# Antibody Fv variants against a dodecin domain-containing protein

The target is a bacterial dodecin domain-containing protein.

Target sequence: MSIAKVIEVIAEGDSLEGAVEAAVRDTGRTVREIKQVYVEGIQALVEDNRVVKYRINAKVTFVVE

Starting Fv, numbered sequentially along each chain: VH: QVQLVQSGAEVKKPGASVKVSCKASGYTFDGYLIHWVRQAPGQGLEWMGRIISDNFGIKYAPRLQDRVTMTRDTSTSTVYMELSSLRSEDTAVYYCARQYAYTLESLFKEIYWGQGTTVTVSS VL: DVVMTQSPLSLPVTLGQPASISCKSSQSLDLSEDDTLLNWFQQRPGQSPRRLIYKASSRDSGVPDRFSGSGSGTDFTLKISRVEAEDVGVYYCMQLLNLPWTFGQGTRLEIK

Predicted structure:
Amino acid sequence: MSIAKVIEVIAEGDSLEGAVEAAVRDTGRTVREIKQVYVEGIQALVEDNRVVKYRINAKVTFVVE
Amino acid sequence: QVQLVQSGAEVKKPGASVKVSCKASGYTFDGYLIHWVRQAPGQGLEWMGRIISDNFGIKYAPRLQDRVTMTRDTSTSTVYMELSSLRSEDTAVYYCARQYAYTLESLFKEIYWGQGTTVTVSS
Amino acid sequence: DVVMTQSPLSLPVTLGQPASISCKSSQSLDLSEDDTLLNWFQQRPGQSPRRLIYKASSRDSGVPDRFSGSGSGTDFTLKISRVEAEDVGVYYCMQLLNLPWTFGQGTRLEIK
């Protein structure tokens, strides 16, 4: 019987999709069977009036046997 | 050396507000989130909330959410916690604590605590 | 919320003797076979909490080897093999699986 668990992570990337992929990749180093990512918030980090990074806080759902 | 230095002790009357600061040094302030945890005299630890940055990733304990406000000033590397409508049961030591936030593996990284700020609420 | 329950709440110990503290969680803290989101903290009198153990059993940097943690799932134990005077304080287990962070009630270790 499989049980879904949810954990919150913070991830960054040079793009929004890169940040989401980082959340999946980094979480996947610890858990298996990641099913979905719910992005709770998106922040663009700005230096000298330029976006330098995107940061997300996300809930990652995965299955545990 | 990672340091979280908190503002000094406060004595307040019921109904007032208190604002405690937590200044970070010895690491890159961006990339960490700050939690607030309090401890009433002779009691255990109670999580109050956490903030990633101003207006982003803020979460409060449900018991306190109508009275607590957390803000972060990246230019001064300082996080603030304000608690309003103080009651005698809010007498406690208030701690800020740093958590690295970038990977799930980082939940295993060291958590650093401020020295604590005593807030006394008395008539 | 994940409920954390410690026992005993008061633990008087003779210097040089072992001490053992139990912590139970209302749900499993395991992420995988090797990764469990359970920390143990020490709080000496008048000081901030200090992490001793992470991942249920891994000693933090600078923590003496007389401290050891064990357990998985919902049942955890902190052991001190030989209590020293500097070990006086309150010990907390803490879960990091979900917000809010929740802590055990604390175990006050005292020298008899």

All structures and effects on binding here are computed predictions, presumably reasonable guesses rather than measurements.

## The edges of the interface

Variant 1 combines VL L37→Y with VL L99→Q, and the pair is predicted to be unfavorable for binding. In the starting design, our first parent sequence, these leucines of CDR-L1 and CDR-L3 only graze target I7 and E8, respectively. The variant cannot be placed reliably on the target, so its contacts offer no explanation, and neither mutation can be singled out.

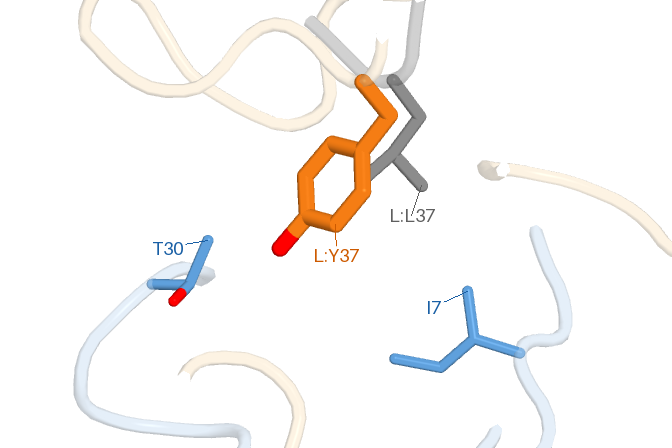
VL L37→Y near target I7 and T30, with the old side chain in gray, the new one in orange and target residues in blue. The close-ups each come from a single predicted structure, whose polar contacts are dashed; only those that persist from model to model count as bonds in the text.

Variant 2, VH G31→S, shows no real departure from the parent sequence in predicted affinity. The CDR-H1 glycine brushes target R55, while serine makes no lasting contact. So faint a touch is apparently worth little.

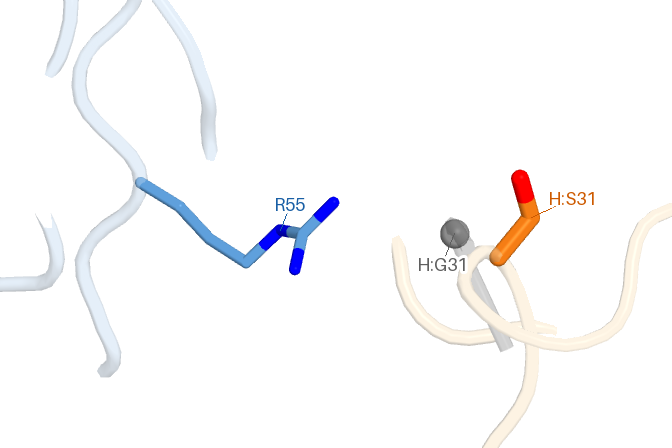
VH G31→S, shown with target R55.

In variant 3, VL D35→N leaves the Fv an equally good binder in the prediction. Aspartate and asparagine are similar in shape, and both rest against target T30 from CDR-L1. This suggests that the contact does not need a negative charge.

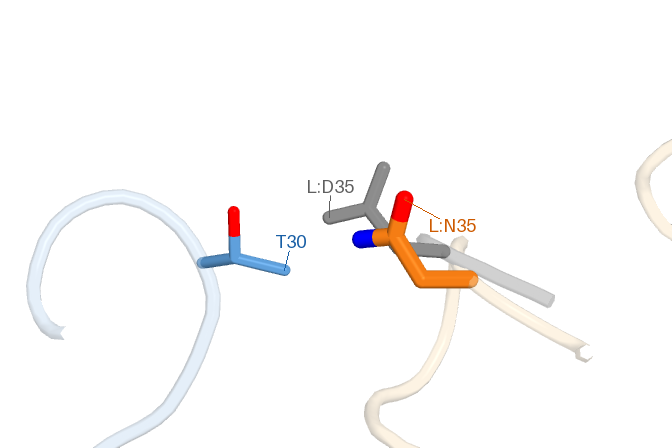
VL D35→N beside target T30.

## The target's strands and the CDR-L1 contacts

Variant 4 pairs VH D30→T with VH F56→V, which is expected to make the Fv stick less tightly. In the parent sequence, VH D30 just reaches target R55, whereas VH F56 in CDR-H2 lies across target strand residues G41, I42, Q43, R55, I56 and N57. Valine probably cannot cover the surface that an aromatic ring does. However, the variant has no dependable pose, and the two mutations are not tested separately.

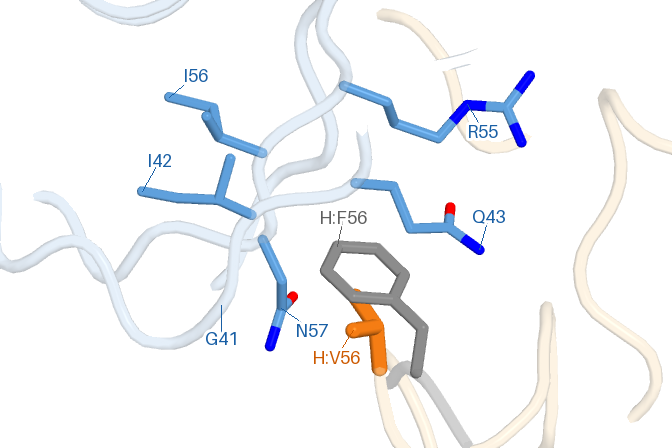
VH F56→V with target G41, I42, Q43, R55, I56 and N57.

Variant 5, VH Y102→L with VH E105→S, has essentially no predicted effect on binding. In CDR-H3, the tyrosine hydrogen-bonds to target E12 and R55. Leucine gives up those bonds, but stays against target E12 and adds packing on I10. VH position 105 has no stable contact with either side chain, and VH L107 loses its contact with target I7. The new nonpolar packing may offset these losses.

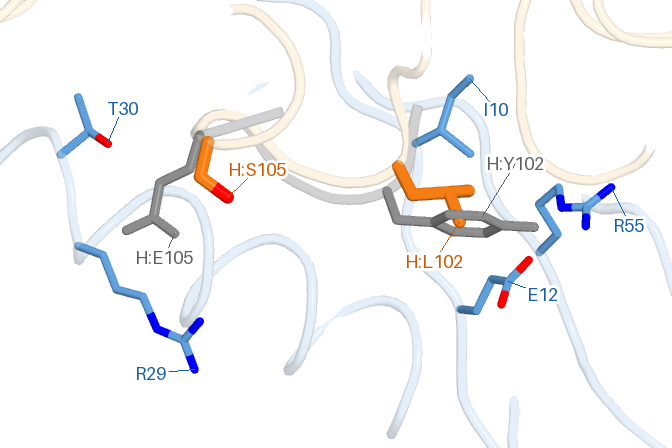
VH Y102→L and VH E105→S with target I10, E12, R29, T30 and R55.

For variant 6, VL D35→Q, computed affinity stays level with the parent sequence. The longer amide sits against target T30 just as aspartate and asparagine do, so this position seems to tolerate a little extra length too. The starting design is still the parent sequence.

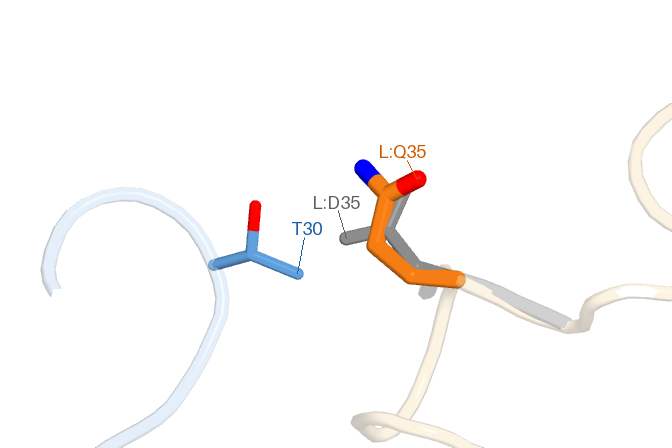
VL D35→Q beside target T30.

Variant 7 joins VH Y102→L to VL D30→Y, leaving a predicted stronger binder. The leucine again trades hydrogen bonds for packing on target I10. In CDR-L1, VL Y30 keeps the backbone hydrogen bond to target K5 and adds contact with V64, while nearby VL S32 now meets target T30 and hydrogen-bonds to its backbone. CDR-H3 loses the backbone bond from VH A101 to target I10, along with the packing of VH T103 on target D26 and VH L107 on target I7.

Since the leucine brings no gain in variant 5, the VL mutation is a plausible contributor, though neither is tested alone. Both are carried into the new parent sequence.

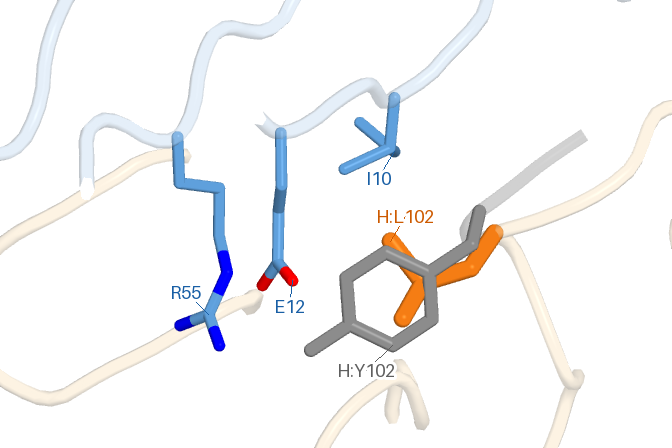
VH Y102→L with target I10, E12 and R55.

Variant 8, VH G31→K, is simply expected to make the Fv hold the target less tightly. Where glycine has no steady partner, lysine puts a positive charge close to target K53. Contacts also disappear between VH A101 and target I10 and between VH L102 and target E12, as does the backbone hydrogen bond from VH L104 to target D26. Repulsion may be shifting the heavy chain. The parent sequence keeps its glycine.

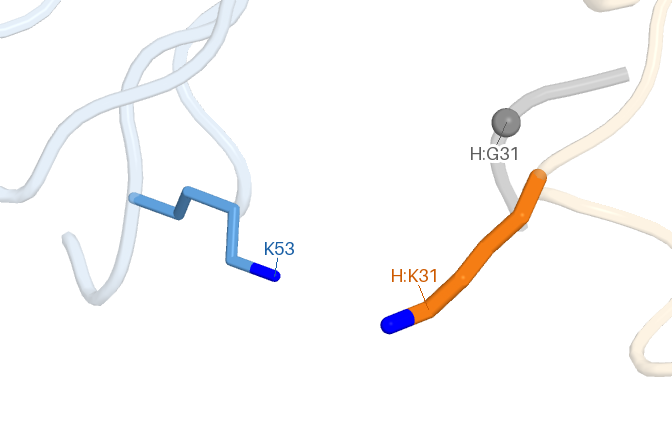
VH G31→K, shown with target K53.

Variant 9, VH E110→P with VL Y30→D, is computed to be unfavorable and is dropped. VH E110 has no consistent contact with the target, while VL Y30 engages target K5 and V64. No trustworthy pose emerges for the variant. Proline could distort CDR-H3 by restricting its backbone, the returning aspartate could suit its surroundings poorly, or both could matter.

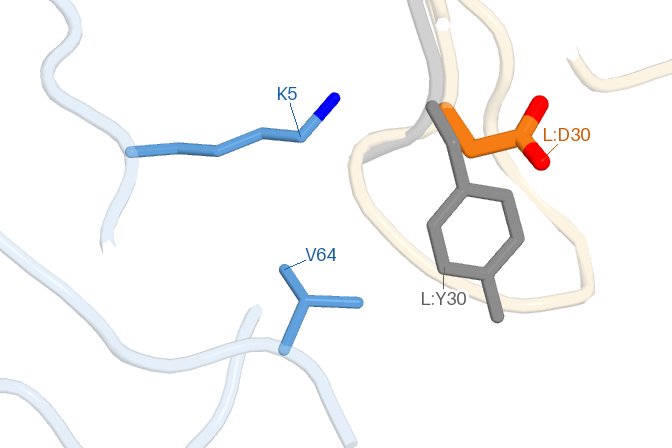
VL Y30→D with target K5 and V64.

## Around target I10 and the CDR-L1 patch

Variant 10, VH I52→L, improves on the parent sequence in predicted affinity. Both isomers pack against target I10 from CDR-H2, but leucine branches farther from the backbone. Elsewhere, VL L31 takes over packing on target T30 from VL S32, and VH A101 eases away from target I10. A subtly better fit is possible, although the contacts do not clearly explain the gain. VH L52 joins the parent sequence.

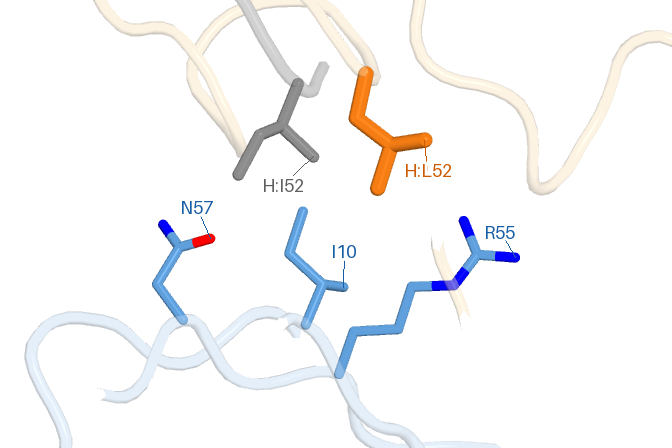
VH I52→L with target I10, R55 and N57.

In variant 11, VH K59→F and VL L31→Y leave a far weaker predicted binder. In the parent sequence, VH K59 forms a salt bridge with target E8, and VL L31 nestles against target T30, V31 and F62. Phenylalanine cannot form that bridge, and tyrosine may be too bulky for the leucine's site. These remain inferences, because the variant has no reliable placement.

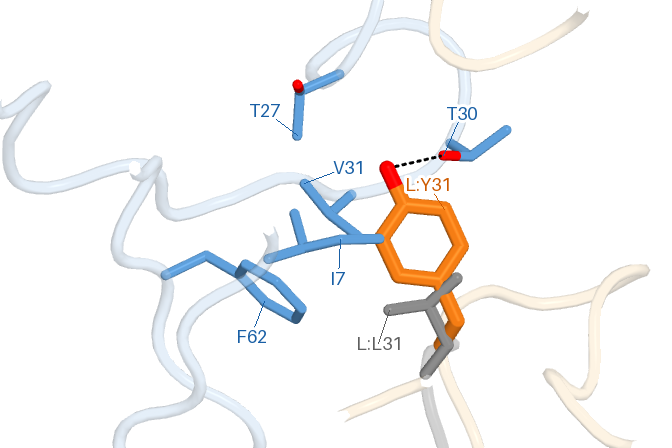
VL L31→Y with target I7, T27, T30, V31 and F62.

Variant 12 combines VH A101→M with VL L31→Y and, put simply, is predicted to stick far less tightly. The methionine reaches target I10 and E12, where alanine only skims I10. The tyrosine keeps target F62, but exchanges T30 and V31 for I7. Other contacts rearrange: VH L102 moves from target A11 and E12 to E8, VH K59 switches its salt bridge from target E8 to E40, and VH L52 meets target R55.

The larger side chains seem to displace existing contacts as they make new ones. VL L31→Y appears in both of these large declines, which makes it suspect without isolating it. Neither variant is kept.

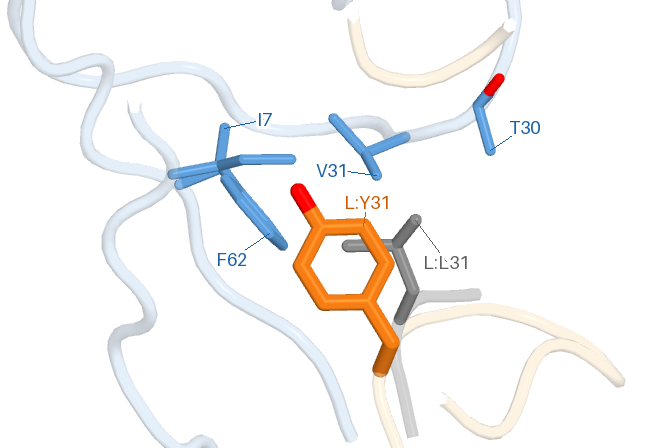
VL L31→Y with target I7, T30, V31 and F62.

Variant 13, VL Y30→S, has no appreciable effect on modelled binding, and tyrosine stays. Serine preserves the backbone hydrogen bond to target K5 but loses V64. The bond from VL S32 to target T30 also goes, while VH A101 regains target I10. The ring therefore looks dispensable, and any benefit from this position in variant 7 may have more to do with removing aspartate.

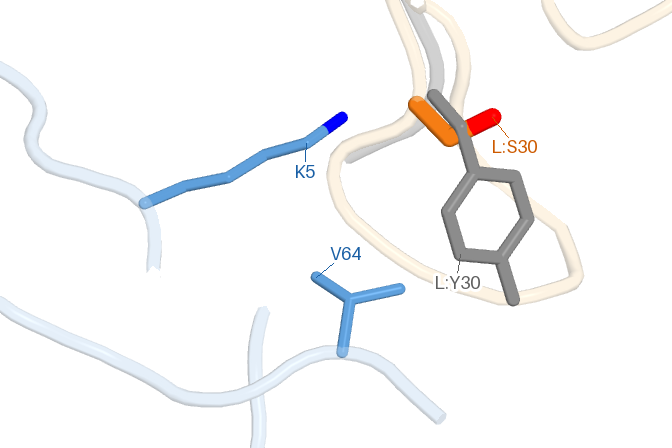
VL Y30→S with target K5 and V64.

## The target helix

For variant 14, VH D30→E with VH L104→N, predicted affinity falls far below that of the parent sequence. The salt bridge from VH D30 to target R55 dwindles to a glancing contact with glutamate. In CDR-H3, VH L104 lies against target I7 and helix residues T27 and T30. Asparagine keeps the backbone hydrogen bond to target D26 but loses this packing, plausibly because an amide is a poor partner for the methyl groups there.

VH L102 also loses target A11, while VH A101 gains target I10. Each mutation removes an interaction, so the cost cannot be assigned to just one.

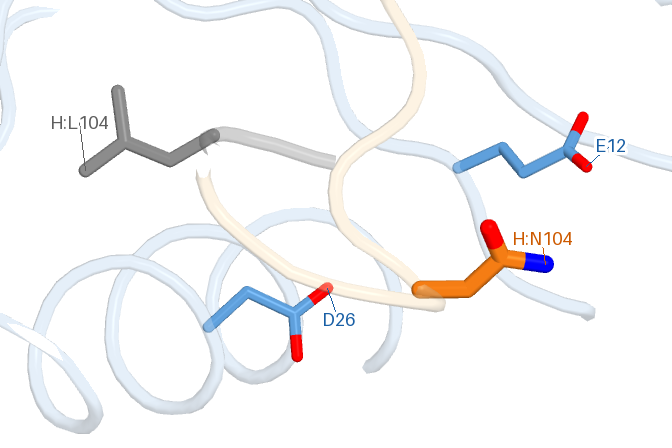
VH L104→N with target E12 and D26, with the old binder overlaid on the new pose.

In variant 15, VH L104→I alone leaves a weaker binder in the prediction. Isoleucine still meets target I7, T27 and T30, but the backbone hydrogen bond to target D26 gives way to simple packing. New contacts from VH T103 to target D26 and from VH K59 to target E40 evidently do not compensate. Branching next to the backbone may alter how the loop sits on the helix, so hydrophobicity alone seems insufficient. The parent sequence retains leucine.

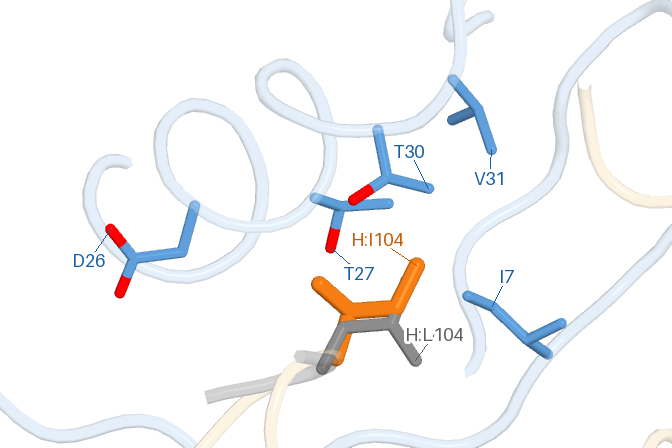
VH L104→I with target I7, D26, T27, T30 and V31.

## The strand surfaces near target E12 and K5

Variant 16 combines VH G31→K with VH L102→F, and the Fv is expected to stick more tightly. Phenylalanine keeps the leucine's contacts with target I10, A11 and E12 and extends to R55, whose flat guanidinium group can pair well with an aromatic ring. The lysine forms a salt bridge with target E12, despite lying near the positive R55 that glycine only brushes. VL L31 also gains target I7.

Compare variant 8, where the same lysine lies near target K53 and lowers predicted binding. Its value seems to depend on its neighbors, although the gain here cannot be divided between the mutations. Both enter the parent sequence.

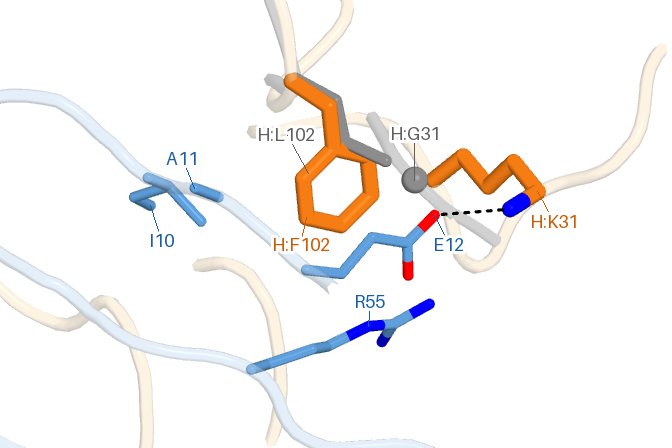
VH L102→F and VH G31→K with target I10, A11, E12 and R55.

Variant 17, VL Y30→R, is predicted to be neutral and is not carried forward. Arginine keeps both the backbone hydrogen bond to target K5 and the packing on V64. Elsewhere, VH F108 gains target T30 as VL L31 loses target I7. Tyrosine, serine and arginine thus fare similarly, which suggests that this position asks little of its side chain.

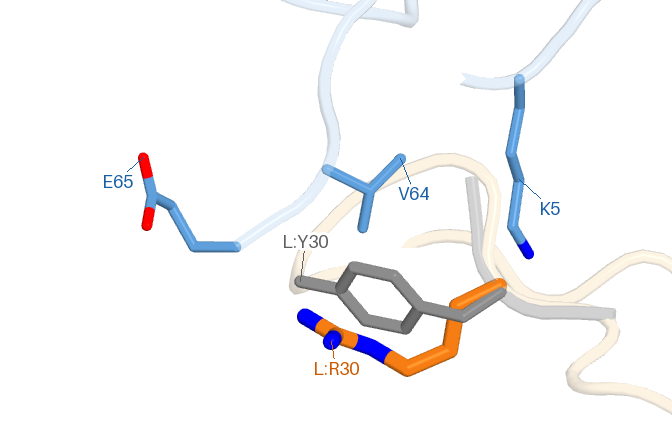
VL Y30→R with target K5, V64 and E65.

## The whole interface

The best design overall is variant 16: VH: QVQLVQSGAEVKKPGASVKVSCKASGYTFDKYLIHWVRQAPGQGLEWMGRILSDNFGIKYAPRLQDRVTMTRDTSTSTVYMELSSLRSEDTAVYYCARQYAFTLESLFKEIYWGQGTTVTVSS VL: DVVMTQSPLSLPVTLGQPASISCKSSQSLYLSEDDTLLNWFQQRPGQSPRRLIYKASSRDSGVPDRFSGSGSGTDFTLKISRVEAEDVGVYYCMQLLNLPWTFGQGTRLEIK

It differs from the start by VH G31→K, VH I52→L, VH Y102→F and VL D30→Y. It is predicted to bind far better than the starting design, with moderate confidence in the modelled interface.

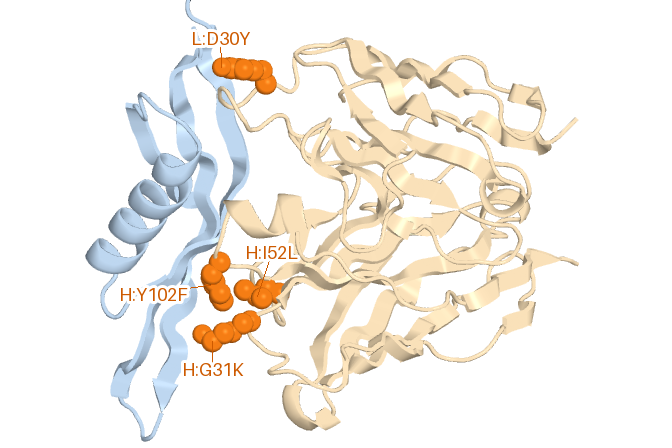
The whole final complex, with the target in pale blue, the binder in pale orange and side chains that differ from the start as orange spheres.

On the target's strands, the predictions favor nonpolar coverage: aromatic VH F56 around target I42 and I56, aromatic VH F102 spanning target I10 to E12 and R55, and leucine at VH 52 against target I10. Polar partners surround this packing, with VH R50 and VH K59 at target E8, VH S53 at target Q43 and VH K31 at target E12. That last lysine is favored only in the design that also has VH L52 and VH F102.

Between the helix and target I7, the predictions favor leucines at VH 104 and VL 31. CDR-L1 holds target K5 through backbone hydrogen bonds, leaving latitude at VL 30, although aspartate appears less suitable there. VL 35 accepts either aspartate or an amide.

The clearest things to avoid are isoleucine at VH 104 and a positive charge next to target K53. Paired mutations also argue, less directly, against a polar side chain at VH 104, a small one at VH 56, a bulky ring at VL 31, and giving up salt bridges to target E8 or R55.